The surface our antibody covers has two parts: a helix where nonpolar side chains lie among glutamates, and a largely nonpolar patch on the strands beside it. It belongs to a DUF3558 domain-containing protein from Amycolatopsis, of which our sequence may be a single domain.

Here is the target: MWRPTKSDNGCASQKHGFGSVSIYLVPEAGIDQLSPGQGSKIPTRVGSREAVEIPGDAGKQACTVAIAVTKGSRMTASTSLNKGTNEEACALSREIATAAEPELPRGN

And here is the starting antibody Fv: VH: QVQLKQSDAELVKPGASVKISCKASGYDFPFAFDHWVKQKPEQGLDWIGYIFELLGVTKYNEKFKDKVTLTADKSSSTASMHLNSLTSEDSAVYFCKRTVYPLEYWGQGTTLTVSS VL: DILMTQSHKFMSTSVGDRVSITCKASQDIRYYLAWYQQKPGRSPKVLIYSASKRYTGVPDRFTGSGSGTDFTLTISNVQSEDLTDYFCQQYLELPHTFGVGTKLELK

Predicted structure:
Amino acid sequence: MWRPTKSDNGCASQKHGFGSVSIYLVPEAGIDQLSPGQGSKIPTRVGSREAVEIPGDAGKQACTVAIAVTKGSRMTASTSLNKGTNEEACALSREIATAAEPELPRGN
Amino acid sequence: QVQLKQSDAELVKPGASVKISCKASGYDFPFAFDHWVKQKPEQGLDWIGYIFELLGVTKYNEKFKDKVTLTADKSSSTASMHLNSLTSEDSAVYFCKRTVYPLEYWGQGTTLTVSS
Amino acid sequence: DILMTQSHKFMSTSVGDRVSITCKASQDIRYYLAWYQQKPGRSPKVLIYSASKRYTGVPDRFTGSGSGTDFTLTISNVQSEDLTDYFCQQYLELPHTFGVGTKLELK
């Protein structure tokens, strides 16, 4: 069973036995301003857009993939798993970011 | 527990259209991807495309973009694939697959036979 | 598109043996590789994801290895129910692509 949570700029959901997933648009801060948390920012790309991947940002079994929307704004896709690895969390975060990328404001 | 049930086998004539459905039960997660896969007899698997449920975003394999339209209906938990302008090359088993990586669930397959 | 090549369409083995099925990607796909088993008339069943991680409920005689472009599915202590088809699939880039499959047969 899982519980969705919505906000003005995103959505998050938690599922017992699996973990949590979120996607948020952050209009006031770009990827350069994103804290790596417990992980490290790895430069990457999603589609034609600059992005960062942060394995382990919320500890074990977590990962965020964030896309630069503008220099001062971003979209973040984050996964925390109950079991597994940072790599597994990164794979899901990347899939979500990839699916969302064409829908972002001022898309390429 | 989690089940994907696909619509029954179809026998159709060339030039017709068909809709294959995939109903999910026992699981609902808005970050799921609904994929479709084609398998011809004695041949490999072709990935057709997906819908990302949260945003309704579709992505298609270029080789199917003019053949296939993917839709999803949240109220009925049903994903559907519409195939148009059928030819014998469309005869195959079609599978739906729902993923929230690494979790993965497959439908039982729907056989489409296009025959004059 | 990323081409997935399984060089052996058929492989012969005996119950109790160790067999390795190979898969080569036309580009670096890092660890974004899954292995599937498919029995006649059934849906594909995921065995391995992330190149080396066993899916829930998959026996430990199935082992995935490799990264980048060269991948291997190894079945130790082959059982009679393992004598079926195996496909690799990359999921790094769209479109996702599959190998043509390797059929494991009784020697």

Numbering runs sequentially along each chain and follows no antibody scheme. The structures and binding effects we discuss are model predictions, so none should be taken as an experimental finding. Each trial is compared with the baseline, the best design so far.

We begin with heavy-chain F29D. Phe29, in the first heavy-chain loop, rests against the target's Trp2 and Phe18. The modelled interface comes out about even, so Phe stays. Aspartate gives up Phe18 but still touches Trp2 and hydrogen-bonds to it, perhaps trading nonpolar contact for a polar one of similar value.

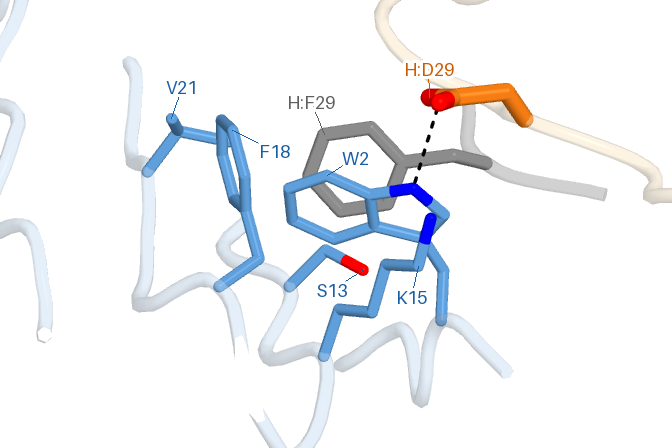
Heavy-chain F29D near target Trp2 and Phe18, with the old side chain gray, the new one orange and target residues blue. Each close-up shows one of several predicted models, with close polar atoms joined by dashes; the text follows the consensus of the predictions, so the two can differ.

Trial 2 pairs heavy-chain Y101H with light-chain K53R. Tyr101, in the third heavy-chain loop, lies on the target helix at Glu88, Ala91 and Leu92, while Lys53, in the second light-chain loop, only grazes Thr85 and Glu88. The pair is predicted to boost binding, and both enter the baseline. Histidine keeps the same partners, and arginine settles against Thr85 and forms a salt bridge with Glu88. That bridge is a plausible contributor, though we cannot divide the credit.

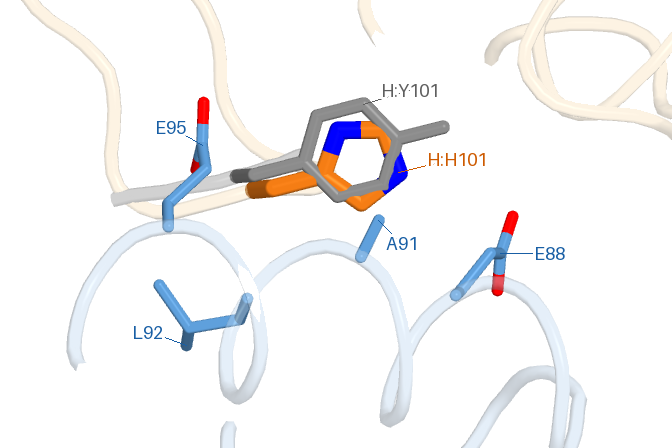
Heavy-chain Y101H beside target Glu88, Ala91 and Leu92.

Next come heavy-chain F31H and light-chain R30Y. Phe31 nestles among the target's Cys11, Ala12, Ser13, Val21, Ser22, Ile23 and Ile96. Arg30 forms a salt bridge with target Glu53 but also sits near the like-charged Arg94. The modelled interface deteriorates. His31 hydrogen-bonds to Ser13 and touches Trp2 but leaves the rest of the patch, Tyr30 finds no stable partner, and the third heavy-chain loop loses contact with Phe18. Lost nonpolar burial, the missing salt bridge or both could be responsible.

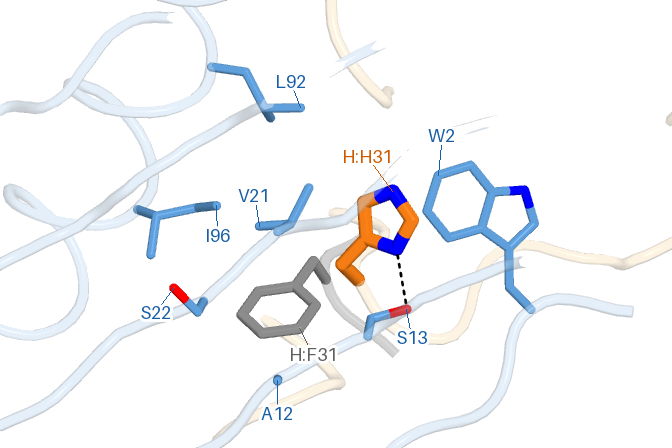
Heavy-chain F31H among target Ser13, Val21 and Ile96.

Trial 4 is heavy-chain F29S, at a phenylalanine that in this baseline leans on target Trp2. We expect a weaker binder. Serine still touches Trp2, but it probably offers too little surface, and it shows no compensating hydrogen bond as aspartate did.

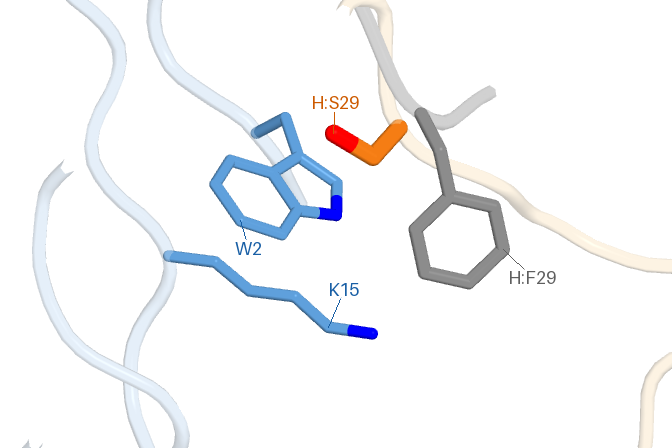
Heavy-chain F29S near target Trp2 and Lys15.

Now consider heavy-chain T99S, in the third loop, where threonine only brushes target Glu95. Predicted binding diminishes sharply. Serine brushes Glu95 too, and although light-chain Arg53 slips off Thr85, the contacts do not explain so large an effect. Threonine's branched side chain may help hold the loop in shape.

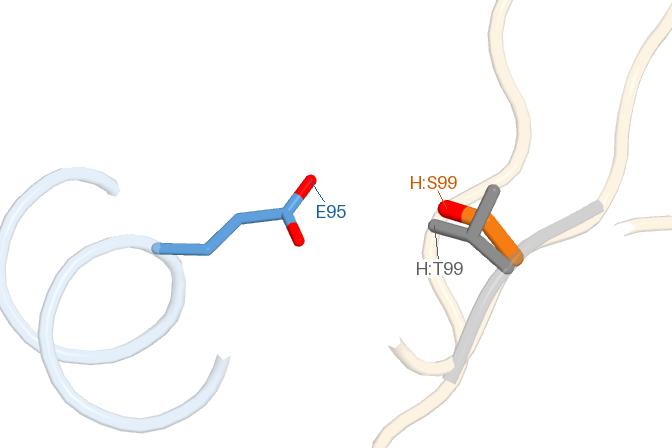
Heavy-chain T99S beside target Glu95.

Trial 6 combines heavy-chain F33R with light-chain R30V. Phe33 sits on the target helix at Glu95, Ile96 and Ala99, and Arg30 pairs with Glu53. This is expected to be a far weaker binder. The complex can no longer be placed reliably, so we have no new contacts to read. A charge forced against Ile96 and Ala99 could be costly, as could losing the salt bridge.

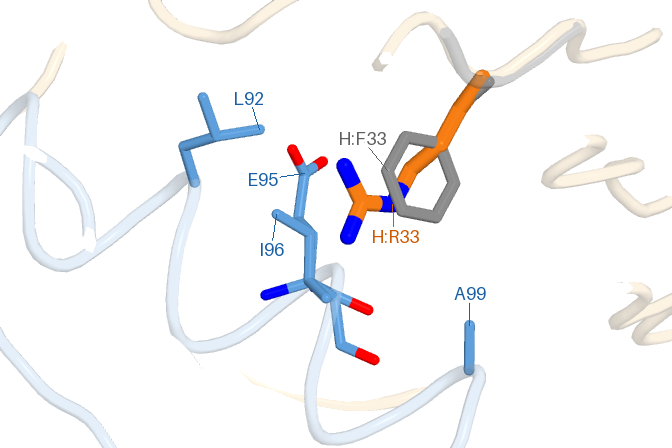
Heavy-chain F33R, laid onto the earlier design's pose, near target Glu95, Ile96 and Ala99.

Trial 7 takes heavy-chain F33R with heavy-chain Y50W, replacing two rings that both contact target Ala99. The modelled interface deteriorates severely, and again the binding arrangement is uncertain. Arg33 is the common suspect, suggesting that this stretch of helix prefers a nonpolar partner despite nearby Glu95, but it is never tested alone.

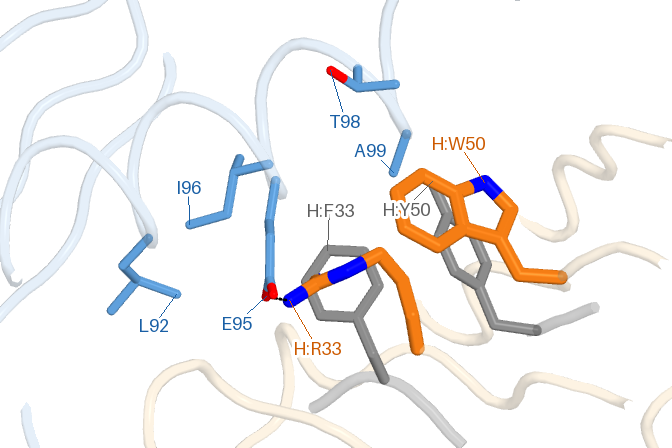
Heavy-chain F33R and Y50W near target Glu95, Ile96 and Ala99.

We turn to heavy-chain H101N with light-chain R53T. His101 covers the target's Glu88, Ala91 and Leu92, while Arg53 touches Thr85 and bridges to Glu88. Together they are predicted to diminish binding greatly. Asparagine shifts to Leu92 and Glu95, threonine scarcely reaches Glu88, and heavy-chain Pro102 loses Glu88 as well. Letting go of that glutamate from several sides is the likely cost.

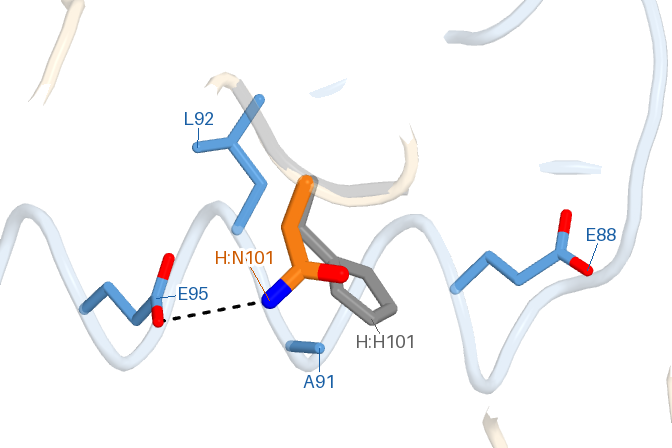
Heavy-chain H101N near target Glu88, Leu92 and Glu95.

Trial 9 makes heavy-chain F29M and P30L, at neighbours that both rest on target Trp2. The result is expected to be a weaker binder. Methionine only skims Lys15, and leucine skims Trp2 and Ser13. Being hydrophobic seems insufficient here, and removing proline may also loosen the loop.

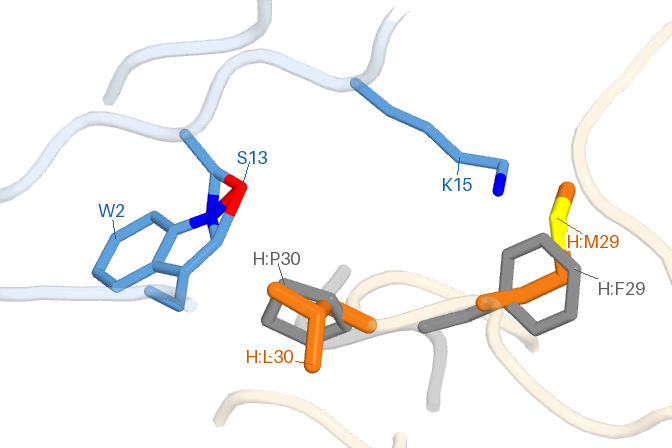
Heavy-chain F29M and P30L near target Trp2, Ser13 and Lys15.

What about heavy-chain F29W, again replacing the ring that leans on target Trp2? The modelled interface improves, and Trp29 joins the baseline. Tryptophan keeps Trp2 and extends to Val21, so its broader ring probably covers more of the nonpolar strand surface.

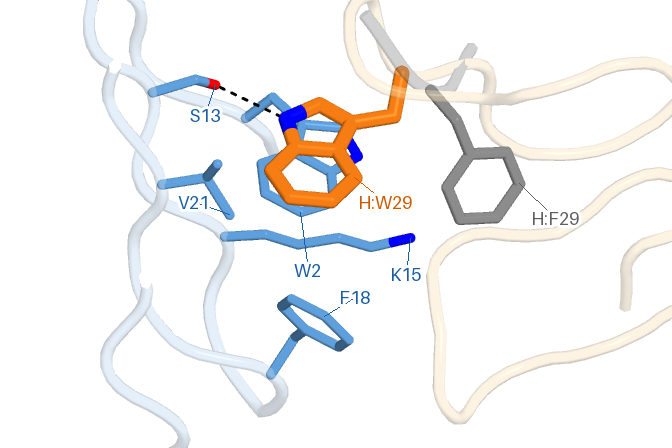
Heavy-chain F29W near target Trp2 and Val21.

Trial 11 is heavy-chain H101R, at the histidine over target Glu88, Ala91 and Leu92. This mutation is predicted to diminish binding. Arginine keeps Ala91 and makes a salt bridge with Glu95, but leaves Glu88 and Leu92. Even with added light-chain hydrogen bonds, the new charge pair apparently cannot repay the loss of histidine's fit.

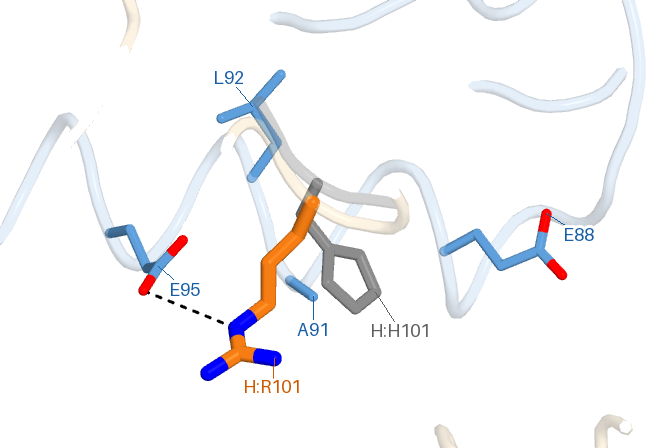
Heavy-chain H101R near target Ala91, Leu92 and Glu95.

Further along that loop, heavy-chain L103D replaces a leucine that lies against target Phe18. The modelled interface deteriorates badly. Aspartate hardly touches the ring, and new light-chain contacts do not rescue the design. A carboxylate is costly to strip of water, which probably makes it a poor neighbour for phenylalanine.

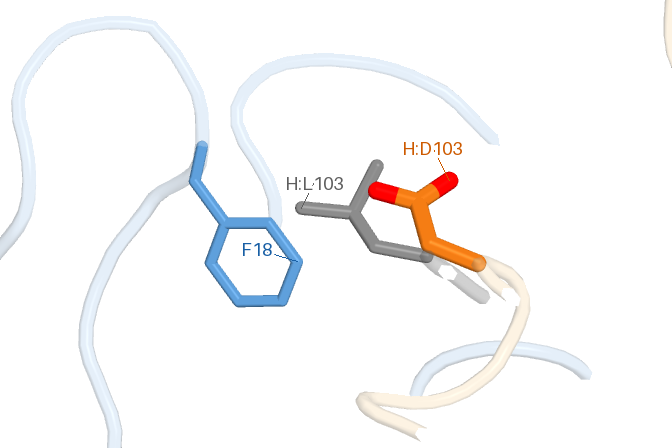
Heavy-chain L103D beside target Phe18.

Trial 13 brings heavy-chain F31W, where phenylalanine now contacts the target's Ser13, Val21, Ser22, Ile23 and Ile96. We expect a stronger binder, and Trp31 is carried forward. Tryptophan keeps those partners, takes in Cys11 and Ala12, and hydrogen-bonds to Ser13. The light chain also gains hydrogen bonds to Glu53 and Arg94. The indole seems to offer both phenylalanine's nonpolar coverage and the polar contact we saw with histidine.

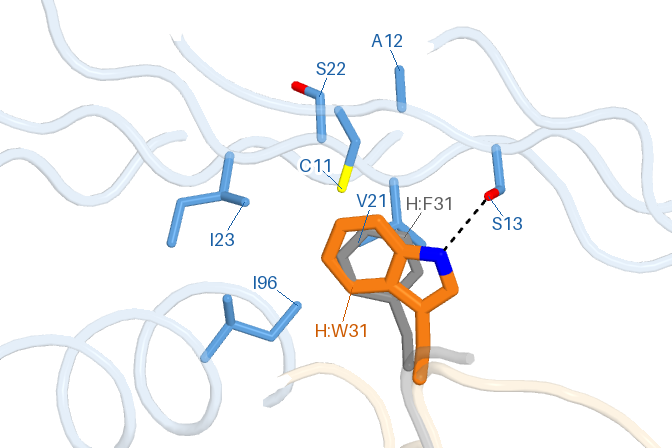
Heavy-chain F31W among target Cys11, Ser13, Val21 and Ile96.

Then we have heavy-chain W29G with heavy-chain L103I. In this baseline Trp29 lies across the target's Lys15, Phe18 and Val21, and Leu103 also meets Phe18. Predicted binding diminishes. Glycine is left grazing Trp2, which the neighbouring loop residues now contact, while isoleucine keeps Phe18. The missing ring is the likelier cause, though isoleucine may contribute.

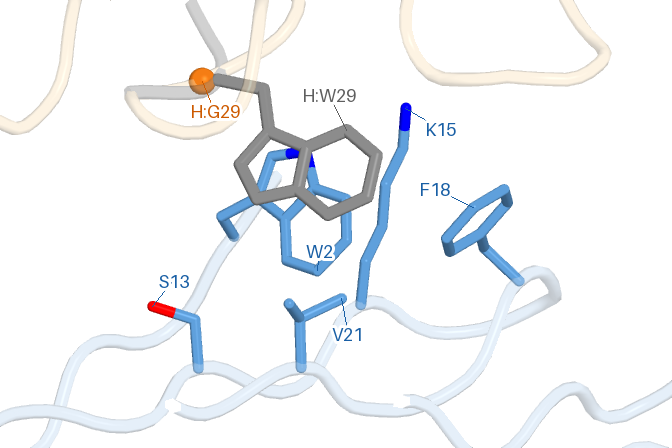
Heavy-chain W29G near target Lys15, Phe18 and Val21.

Trial 15, heavy-chain H101Y, puts the original tyrosine back in place of the histidine on target Glu88, Ala91 and Leu92. The variant is expected to be a much weaker binder. Tyrosine keeps Ala91 and Leu92 but loses Glu88, light-chain Arg53 no longer lies against that glutamate, and heavy-chain Trp29 leaves Phe18. Histidine therefore matters in its own right in this baseline, perhaps because its smaller ring lets its neighbours settle.

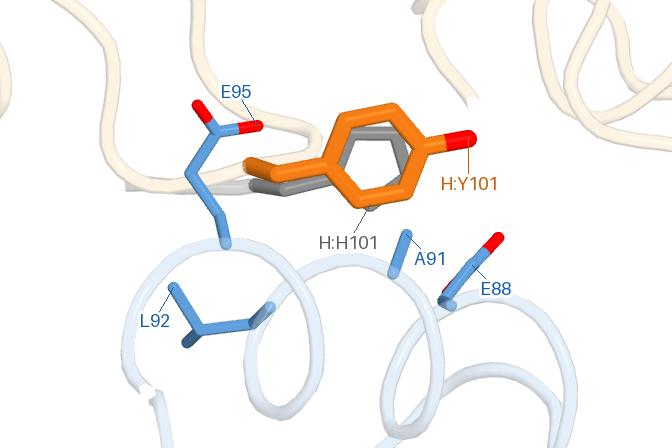
Heavy-chain H101Y beside target Glu88, Ala91 and Leu92.

Now take heavy-chain D28E and L54Y. Asp28 has no lasting target contact here, and Leu54, in the second loop, touches target Cys11. The modelled interface deteriorates. Glutamate just brushes Lys15 and tyrosine keeps Cys11, but heavy-chain Trp31 loses Cys11 and Ala12, and Trp29 loses Val21. The bulkier tyrosine may crowd Trp31, although either mutation could have shifted the loop.

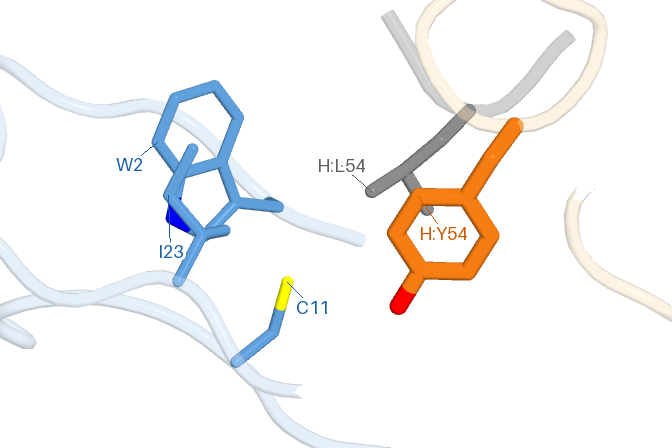
Heavy-chain L54Y near target Cys11 and Ile23.

Trial 17 is heavy-chain W29D, removing the ring from the target's Lys15, Phe18 and Val21. It is predicted to diminish binding. Aspartate hydrogen-bonds to Trp2 and forms a salt bridge with Lys15, yet the heavy chain loses contacts with Cys11, Ile23 and Leu92 elsewhere. Aspartate roughly matched phenylalanine earlier, but its polar contacts appear to fall short of tryptophan's wider coverage.

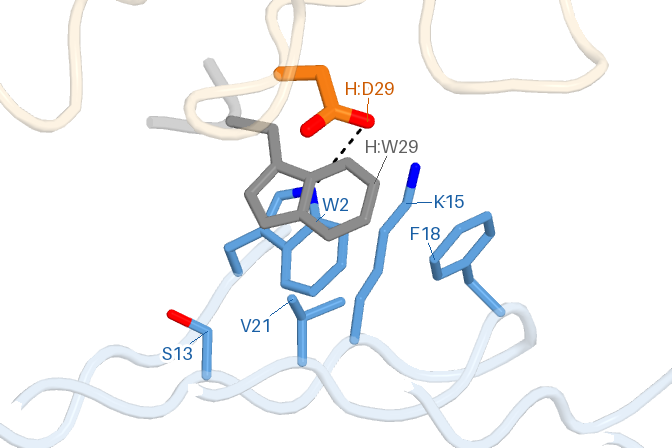
Heavy-chain W29D near target Trp2 and Lys15.

Trial 18 joins heavy-chain V100I to light-chain Y32H. Val100 touches the target's Phe18 and Leu92, while Tyr32 lies on Ala91 and Arg94 and hydrogen-bonds to Glu53. We expect a weaker binder. Isoleucine keeps valine's partners, but histidine makes no consistent contact, and light-chain Tyr31 loses its hydrogen bond to Glu53. That points toward the lost tyrosine, without clearing isoleucine.

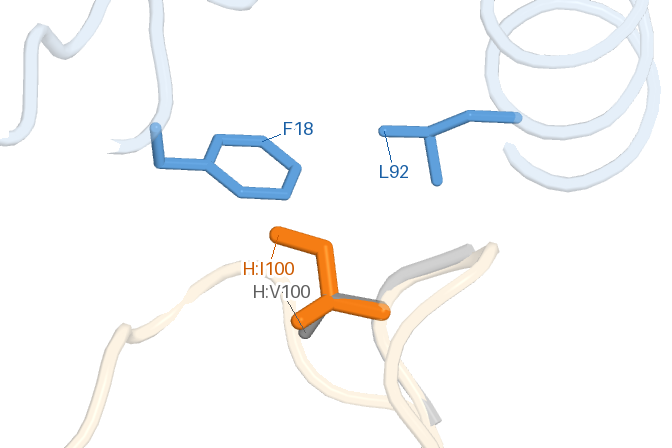
Heavy-chain V100I beside target Phe18 and Leu92.

The best design overall is thus the one from trial 13, carrying heavy-chain F29W, F31W and Y101H and light-chain K53R. Its interface is modelled with confidence, and it is expected to be a far stronger binder than the start.

Here is its sequence: VH: QVQLKQSDAELVKPGASVKISCKASGYDWPWAFDHWVKQKPEQGLDWIGYIFELLGVTKYNEKFKDKVTLTADKSSSTASMHLNSLTSEDSAVYFCKRTVHPLEYWGQGTTLTVSS VL: DILMTQSHKFMSTSVGDRVSITCKASQDIRYYLAWYQQKPGRSPKVLIYSASRRYTGVPDRFTGSGSGTDFTLTISNVQSEDLTDYFCQQYLELPHTFGVGTKLELK

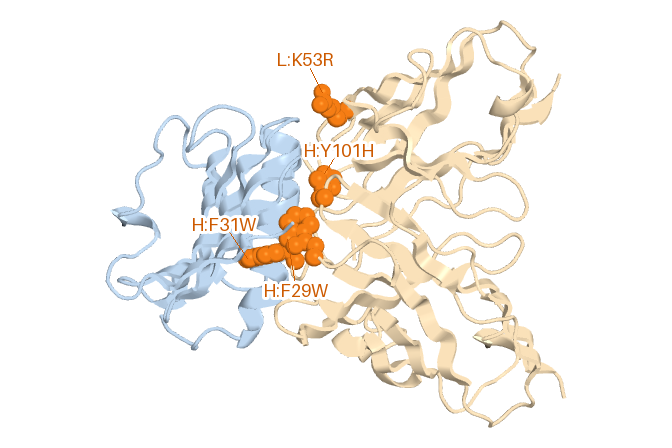
The whole final complex, with the target pale blue, the binder pale orange and the side chains that differ from the start as orange spheres.

So what does this target want? On the strands, the predictions favor broad aromatic surfaces: heavy-chain Trp29 over target Phe18 and Val21, and heavy-chain Trp31 spanning Cys11 to Ile96 with a hydrogen bond to Ser13. Target Phe18 also suits nonpolar partners, as at heavy-chain Val100 and Leu103.

Along the helix, they favor a compact histidine at heavy-chain 101 and keeping Thr99 in that loop. Less directly, they support heavy-chain Phe33 over target Ile96 and Ala99, light-chain Arg53 paired with target Glu88, and light-chain Arg30 and Tyr32 facing target Glu53.

They advise against small side chains at heavy-chain 29, aspartate at 103, tyrosine or arginine at 101, and probably arginine at 33. Above all, they warn against buying a salt bridge at the price of a well-fitted ring.